The target is an MxaD family protein from Alphaproteobacteria, possibly a single domain of it: MAQVSRSVALRAAPEAVWSVIGGFQALPGWHPAVESSYREDIDGVEHRRLGLKGGGEIVERSLGGDAHSYGYAIVSGPLPVADYVSTLTVAPAGSGSVVVWTSAFTPAAEGAEAVIAGVYEAGLAALAARF

The starting binder is a nanobody of 122 residues: DVQLVESGGGLVQPGGSLRLSCAASGFTFSIAIVGWFRQAPGKEREFIGAIFGALELTFYAVSVKGRFTISRDNSKNTLYLQMNSLRPEDTAVYYCAAVVLDSSDNKNFQYWGQGTLVTVSS

Predicted complex (target, then binder):
């Protein structure tokens, strides 16, 4: 079982950051690798069908959330992981925020941790550039 | 048939540079994960880095970040590894590998080239 965690400090208040990243369907608005997100409800549970910039899709199931956090699992997609669960959190840090993106998973290929870390780093760098 | 063929290996002095190529066929190269691994004698295979075509992102192992650059040419279905500031510790057989995304349940690097030897020695 592998774990990956990445974080970024932002000057914006947690509520401002969450207004951008907190919607379960919000990824296309901030993550550079995600082109689209469509909601699907399967057995009463919200899912997101993510269209990827280079082609292909990831389907993810919501695990629910708090005022400034949510969890999700990968149902299907091209990432080299199995049993993937993750949380995205915004917490206060001084007068600003810290965004923490953390996962646990079984690597399905060598380099899986680097792939997941790179996905988080790309998204968090885009947030750093915005805020 | 999926095929990956590496080339460009050879003998190079410490501090030198070398560029490896990997010619690919038999799959949709532009969306696949294609990457480089290496294996030194007596050691386990080590991930170097990969391009995840569907994300248009490139990822590197910490051990090579800043010294190695991965690139590709989708019109030629070719992956490249530019290696700079080479050290004796970079001596290894270098492999090109792919995850083909049209295989719905297989997320492993299931396709591998035969490898090309890089020797860094004076």
């Amino acid at each position: 079982m592998a774990q990956v965690s990445r974080s970024v400090a932002l000057r914006a208040a947690p509520e401002a950051v969450w207004s951008v990243i907190g919607g379960f369907q919000a990824l296309p608005g901030w993550h550079p690798a995600v082109e689209s997100s469509y909601r699907e409800d399967i057995d009463g549970v919200e899912h997101r069908r993510l269209g990827l910039k280079g082609g292909g899709e990831i389907v993810e199931r919501s695990l629910g959330g708090d005022a400034h956090s949510y969890g999700y699992a990968i149902v299907s997609g091209p990432l080299p992981v199995a049993d993937y669960v993750s949380t995205l959190t915004v917490a206060p840090a001084g007068s600003g925020s810290v965004v923490v993106w953390t996962s646990a998973f079984t690597p399905a290929a060598e380099g899986a941790e680097a792939v997941i870390a790179g996905v988080y780093e790309a998204g968090l760098a885009a947030l750093a550039a915005r805020f | 048939d999926v095929q990956l063929v590496e080339s460009g290996g050879g003998l190079v002095q410490p501090g030198g540079s070398l560029r490896l190529s990997c010619a690919a066929s038999g799959f949709t190269f532009s969306i696949a994960i294609v990457g480089w691994f290496r294996q030194a004698p007596g050691k386990e295979r080590e991930f170097i880095g990969a391009i995840f075509g569907a994300l248009e992102l490139t990822f590197y192992a910490v051990s090579v970040k800043g010294r190695f650059t991965i690139s590709r040419d989708n019109s030629k279905n070719t992956l490249y590894l530019q290696m700079n500031s080479l050290r004796p510790e970079d001596t290894a057989v270098y492999y090109c590998a792919a995850v083909v995304l049209d295989s719905s349940d297989n997320k492993n690097f299931q396709y591998w080239g035969q490898g090309t030897l890089v020797t860094v020695s004076s």

The site takes in the target's loop from Gly77 to Pro80, a turn around Gly54, a patch at Ala33, and the stretch from Ala109 into the helix bearing Val115 and Ala122. The nanobody meets it with two binding loops, CDR2 and CDR3, and with framework residues, including Arg45, which forms a salt bridge with target Glu110. Residues are numbered sequentially along each chain, not by an antibody scheme.

Every structure and binding effect described here is computed, not measured. Each design makes one swap in the baseline, the best design so far.

The first design puts tyrosine in place of Ser103, a CDR3 residue with no lasting contact with the target. Its predicted binding is far stronger than that of the starting nanobody, so it becomes the baseline. The tyrosine finds no steady partner either, but binder Ile33, Val99 and Leu101 now reach target Pro80, Ala109 and Gly77, respectively. Binder Phe47 leaves target Gly111, and binder Lys107 loses its hydrogen bond to target Gly77. The benefit may be indirect, through a resettling of the loop.

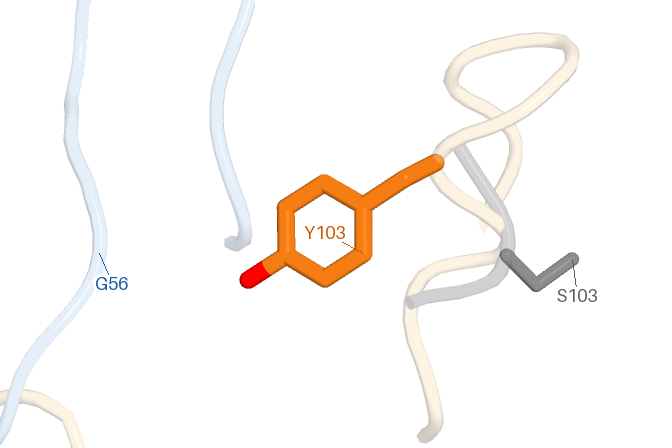
Tyrosine (orange) in place of binder Ser103 (gray), with target Gly56 (blue). In every panel, a dashed line is a polar contact in that particular model; the text goes by what most predictions agree on, which may be fewer bonds.

Next comes isoleucine in place of Gln110, a CDR3 residue that lies against target Ala109 and Glu110 and hydrogen-bonds to the latter's backbone. Against the target, this form is predicted to perform far worse than the baseline. It cannot be placed reliably, so its contacts are unknown. A likely cost is the hydrogen bond, which a hydrocarbon side chain cannot make.

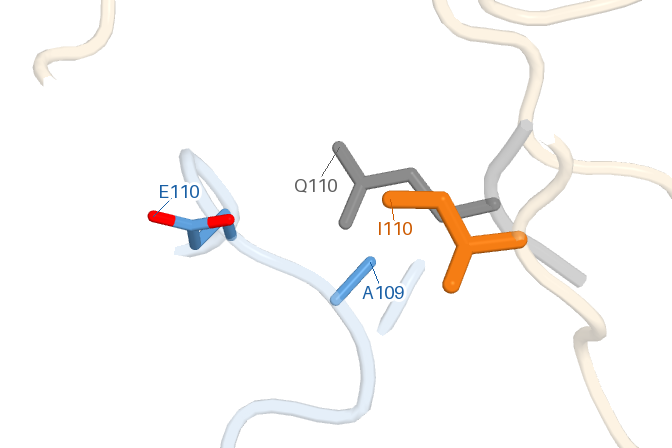
Isoleucine in place of binder Gln110, with target Ala109 and Glu110.

In CDR2, tryptophan goes in place of Leu55, which nestles against target Ala33 and Leu52. Modelled binding trails the baseline by a wide margin. No trustworthy arrangement of the complex emerges, but the double ring is plausibly too bulky for the space that leucine fills.

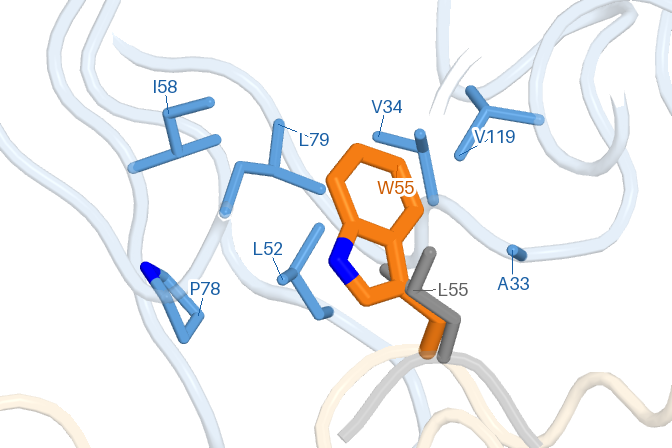
Tryptophan in place of binder Leu55, with target residues including Ala33, Leu52 and Leu79.

Glutamine in place of Asn106 lengthens a CDR3 side chain that touches target Ser76. Predicted recognition of the target improves, and Gln106 joins Tyr103 in the baseline. The glutamine still touches target Ser76, and the only added contact lies elsewhere, between binder Phe37 and target Gly111. The contacts do not clearly explain the gain.

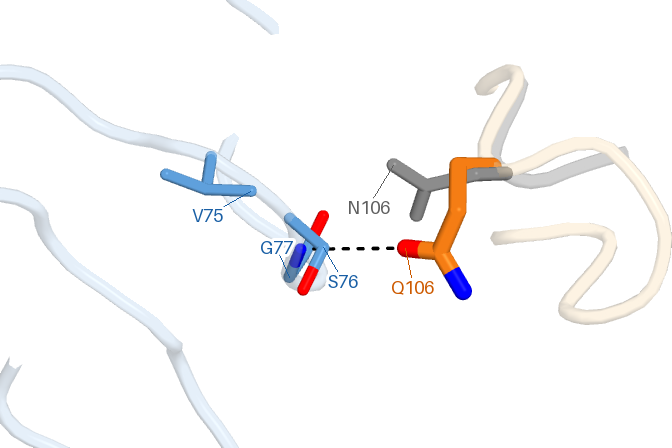
Glutamine in place of binder Asn106, with target Val75, Ser76 and Gly77.

Another CDR3 design has histidine in place of Asn108, which in this baseline hydrogen-bonds to the backbone of target Leu79 and rests on Pro80. Its computed binding is on par with the baseline, so asparagine stays. The histidine bonds to the target backbone at Gly77, Pro78 and Leu79 and touches Leu79, Pro80 and Ala108. Extra contacts need not help, perhaps because burying polar groups also costs them their bonds to water.

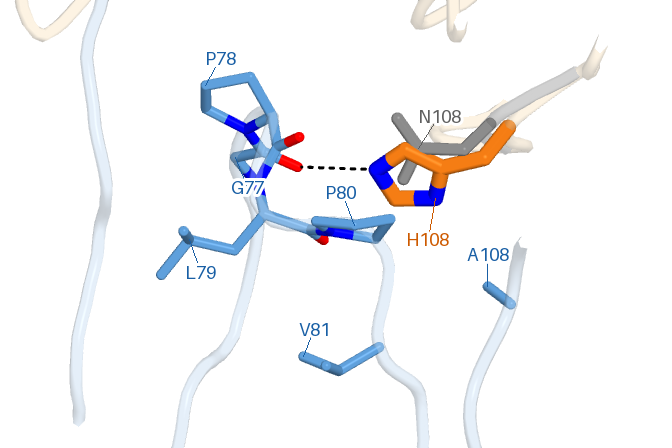
Histidine in place of binder Asn108, with target Gly77 through Val81 and Ala108.

Tyrosine then goes in place of Leu57, a CDR2 residue that spans target Ala33 and Ala122. This form is expected to perform far worse than the baseline. The tyrosine keeps target Ala122 but trades Ala33 for Gly118, while binder Phe59 shifts from target Gly118 to Ala114 and binder Phe37 loses target Gly111. The larger ring seems to crowd its neighbor along the helix.

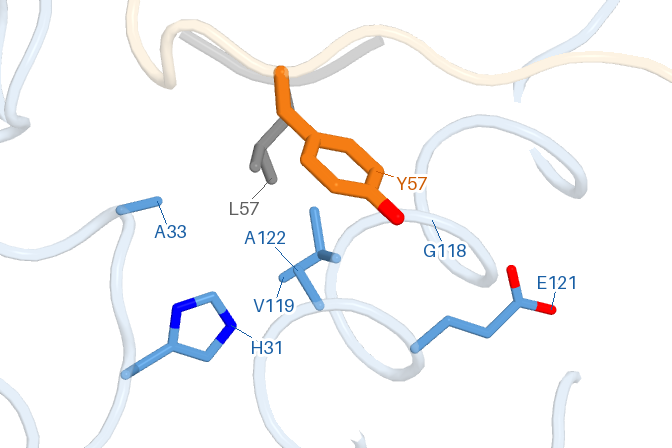
Tyrosine in place of binder Leu57, with target residues including Ala33, Gly118 and Ala122.

Lysine in place of binder Gln110 brings a positive charge to the position that touches target Ala109 and bonds to the backbone of target Glu110. Predicted binding falls far behind the baseline, and there is no dependable structure to inspect. A nearby glutamate does not guarantee a useful salt bridge. The position may instead need a hydrogen-bond acceptor, which glutamine's side chain has and lysine's lacks.

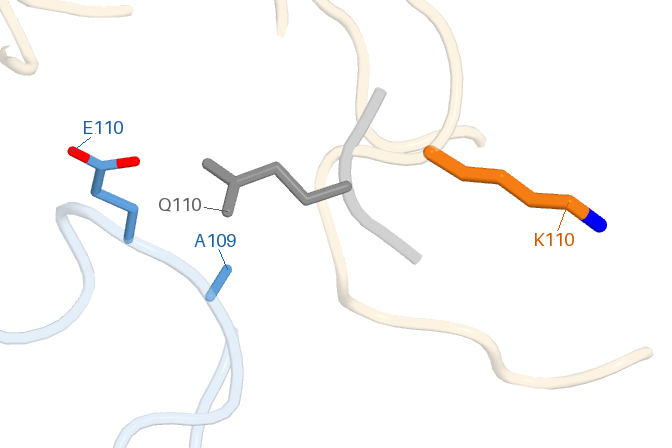
Lysine in place of binder Gln110, with target Ala109 and Glu110.

The next swap is serine in place of Phe52, the CDR2 ring that sits against target Pro78, Leu79 and Val115. Computed recognition is far poorer than in the baseline, and the nanobody's position on the target becomes uncertain. A small polar side chain probably leaves this hydrophobic patch without adequate cover.

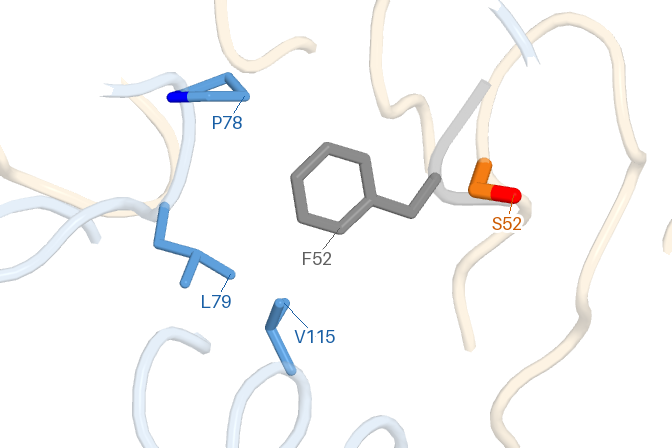
Serine in place of binder Phe52, overlaid on the earlier design's pose, with target Pro78, Leu79 and Val115.

Alanine in place of Gly53 adds a methyl group to a CDR2 residue that only grazes target Gly54. Binding is predicted to be far weaker than the baseline's. The alanine's own contact is just as marginal, but binder Leu101 loses target Gly77 and binder Asn108 loses its bond to target Leu79. Glycine allows backbone angles that other residues resist, so the swap may distort CDR2 and unsettle CDR3 in turn.

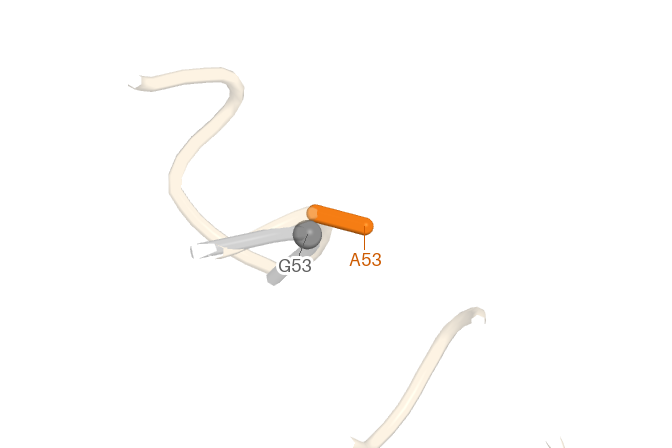
Alanine in place of binder Gly53, with no target residue near enough to draw.

Back in CDR3, tyrosine goes in place of Leu101, which leans on target Gly77 and Pro78. This form performs better in the prediction, and Tyr101 is carried into the baseline. It keeps both contacts and adds a hydrogen bond to the backbone of target Gly77. Binder Tyr103 now bonds to the backbone of target Glu57, and binder Asn108 moves its bond from target Leu79 to Pro78. Aromatic rings sit well against proline and glycine, and that fit, with the new bonds, probably accounts for the gain.

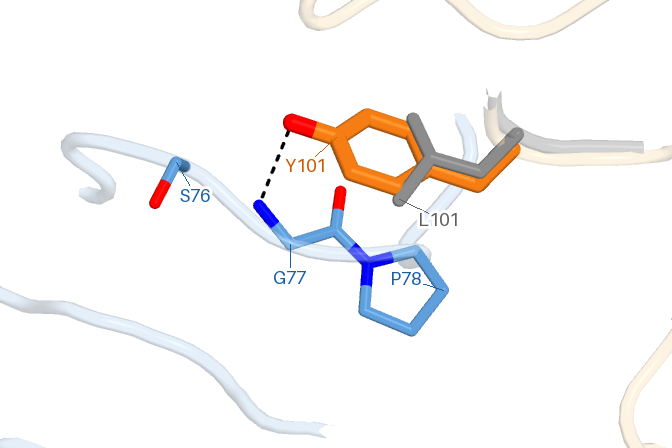
Tyrosine in place of binder Leu101, with target Ser76, Gly77 and Pro78.

Glutamate in place of binder Gln110 keeps the shape but changes the charge of the residue beside target Ala109 and Glu110. Modelled binding resembles the baseline's, and glutamine is retained. The glutamate still touches target Ala109 and bonds to the backbone of target Glu110, despite their like charges, while binder Ile33 loses target Val115. Set beside isoleucine and lysine, this suggests that a well-placed oxygen acceptor matters more here than complementary charge.

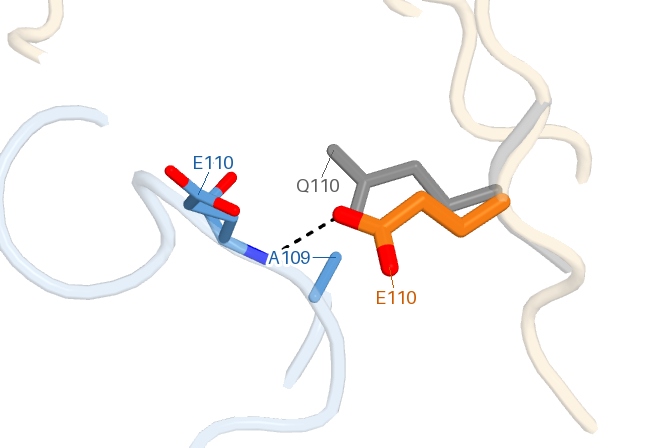
Glutamate in place of binder Gln110, with target Ala109 and Glu110.

Valine in place of Leu55 shortens the CDR2 side chain that meets target Ala33 and Leu52. Predicted recognition is far poorer than in the baseline. The valine keeps target Ala33 but touches Lys53 instead of Leu52. Binder Phe52 picks up target Leu52 and gives up Val115, and binder Glu56 loses target Lys53 and Gly54. With tryptophan apparently too large and valine too short, the position seems to select for size and shape.

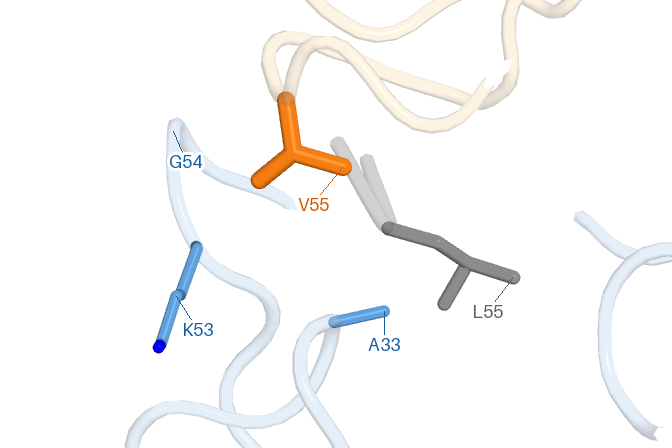
Valine in place of binder Leu55, with the old binder overlaid on the new pose beside target Ala33, Lys53 and Gly54.

Arginine then goes in place of Val99, a small CDR3 residue in contact with target Ala109. Its computed binding is far weaker than the baseline's. The arginine bonds to the backbone of target Pro78, but binder Ile33 loses target Pro80 and Val115, and binder Phe47 slips from target Ala114 to Gly111. Making room for a long charged chain probably costs more hydrophobic contact than the bond repays.

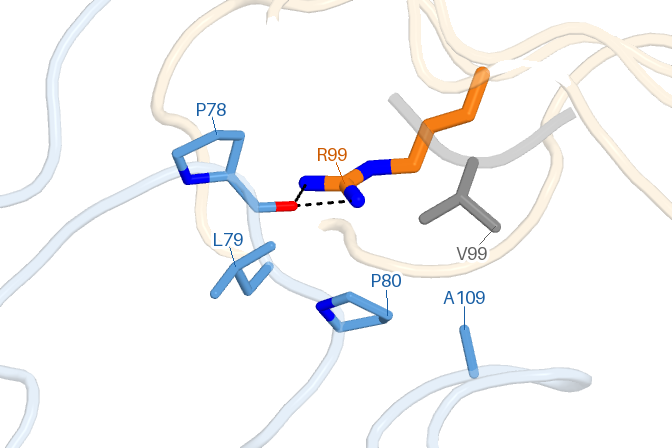
Arginine in place of binder Val99, with target Pro78, Leu79, Pro80 and Ala109.

Threonine in place of binder Tyr101 changes the residue that covers target Gly77 and Pro78 and bonds to the Gly77 backbone. This form is predicted to perform worse than the baseline. Threonine reaches only target Pro78. Binder Tyr103 moves onto target Gly77 and Pro78, and binder Gln106 bonds to Gly77, but the bonds from binder Tyr103 to target Glu57 and binder Asn108 to target Pro78 disappear. The neighbors appear to compensate only partly for the missing ring.

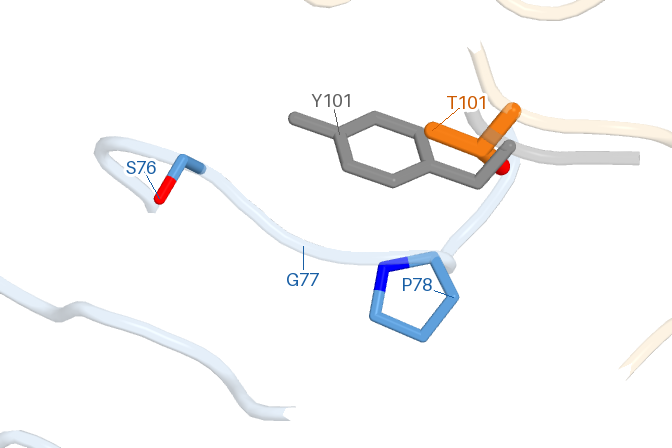
Threonine in place of binder Tyr101, with target Ser76, Gly77 and Pro78.

In CDR2, tyrosine goes in place of Glu56, which lies along target Lys53 and Gly54. Expected binding is much like the baseline's, and the swap is not kept. The tyrosine touches the same residues, which suggests that this contact does not depend on a negative charge, even beside a lysine.

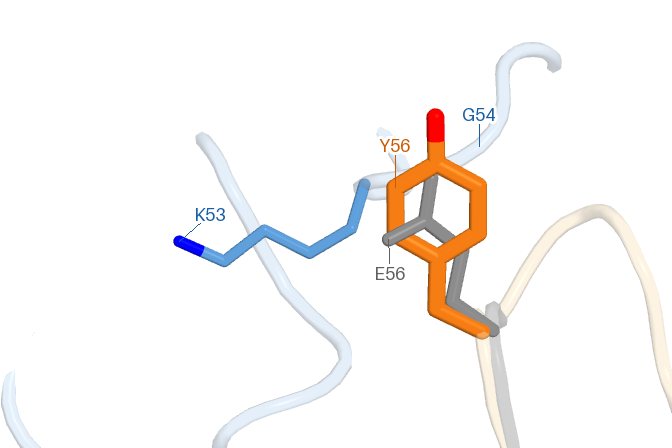
Tyrosine in place of binder Glu56, with target Lys53 and Gly54.

Leucine in place of binder Phe52 puts a branched hydrocarbon where the ring meets target Pro78, Leu79 and Val115. Modelled recognition is about equal to the baseline's, so phenylalanine stays. The leucine retains only target Val115, but binder Leu55 moves from target Leu52 to Leu79 and Val119, and binder Phe59 gains target Ala114. Unlike serine, leucine seems to supply enough hydrophobic bulk for its neighbors to make up the difference.

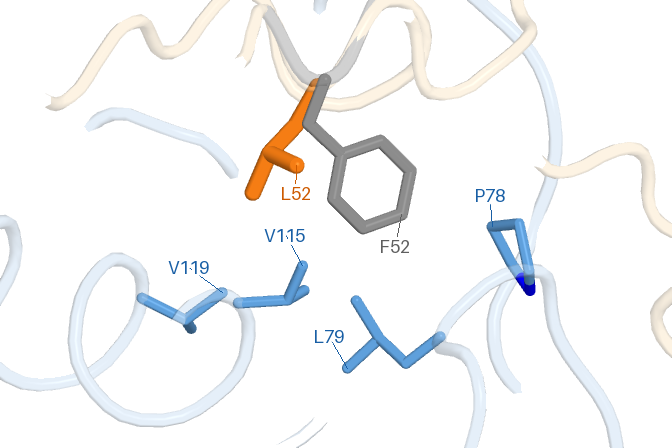
Leucine in place of binder Phe52, with target Pro78, Leu79, Val115 and Val119.

Proline in place of binder Tyr101 again alters the residue that lies over target Gly77 and Pro78. Predicted binding lags far behind the baseline. Proline touches only target Pro78. Binder Tyr103 exchanges its bond to target Glu57 for contact with Gly77, and the bond from binder Asn108 returns from target Pro78 to Leu79. Like threonine, proline lacks tyrosine's reach, and its constrained backbone may explain the larger penalty.

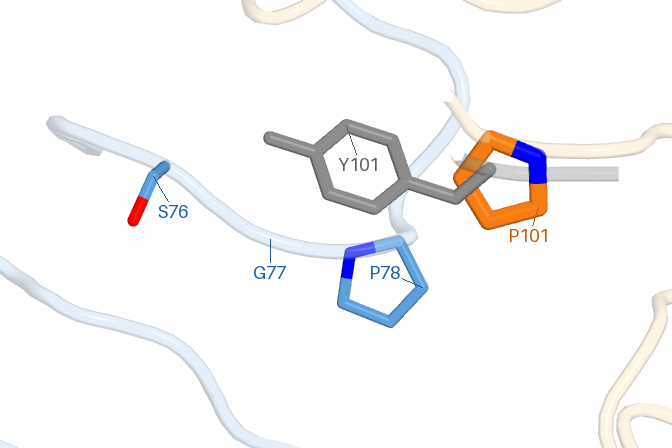
Proline in place of binder Tyr101, with target Ser76, Gly77 and Pro78.

The best design overall carries tyrosine in place of Leu101, tyrosine in place of Ser103 and glutamine in place of Asn106. It is predicted to bind far better than the starting nanobody, and its interface is modelled with confidence.

Its sequence is: DVQLVESGGGLVQPGGSLRLSCAASGFTFSIAIVGWFRQAPGKEREFIGAIFGALELTFYAVSVKGRFTISRDNSKNTLYLQMNSLRPEDTAVYYCAAVVYDYSDQKNFQYWGQGTLVTVSS

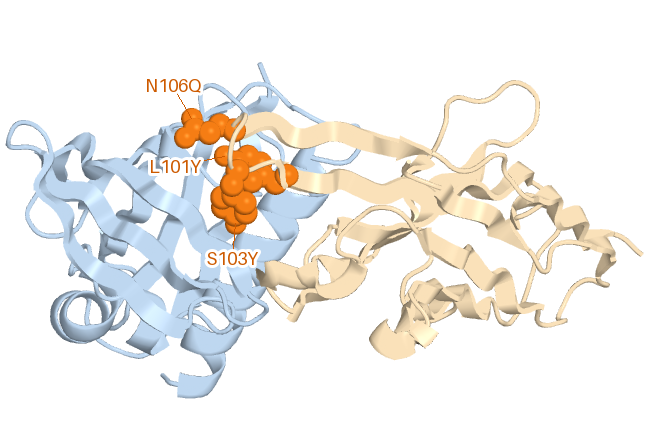
The final complex, with the target in pale blue, the binder in pale orange and the side chains that differ from the start as orange spheres.

Against this target, the predictions favor a closely fitted hydrophobic CDR2. Binder position 52 needs a sizeable nonpolar side chain near target Val115, and either phenylalanine or leucine serves. Leucine is the best of those tried at binder positions 55 and 57, around target Ala33, and glycine is preferred at 53, while 56 accepts glutamate or tyrosine. Binder Ile33, Phe37, Phe47, Phe59 and the Arg45 salt bridge also line the interface, though no swap tests them.

In CDR3, the predictions favor side chains that can bond to the target's backbone: tyrosine at 101 over target Gly77 and Pro78, asparagine or histidine at 108, and glutamine or glutamate at 110. They also favor tyrosine at 103 and glutamine at 106, possibly for indirect reasons, and the compact valine at 99. They argue against putting serine at 52, alanine at 53, tryptophan or valine at 55, tyrosine at 57, arginine at 99, threonine or especially proline at 101, and isoleucine or lysine at 110.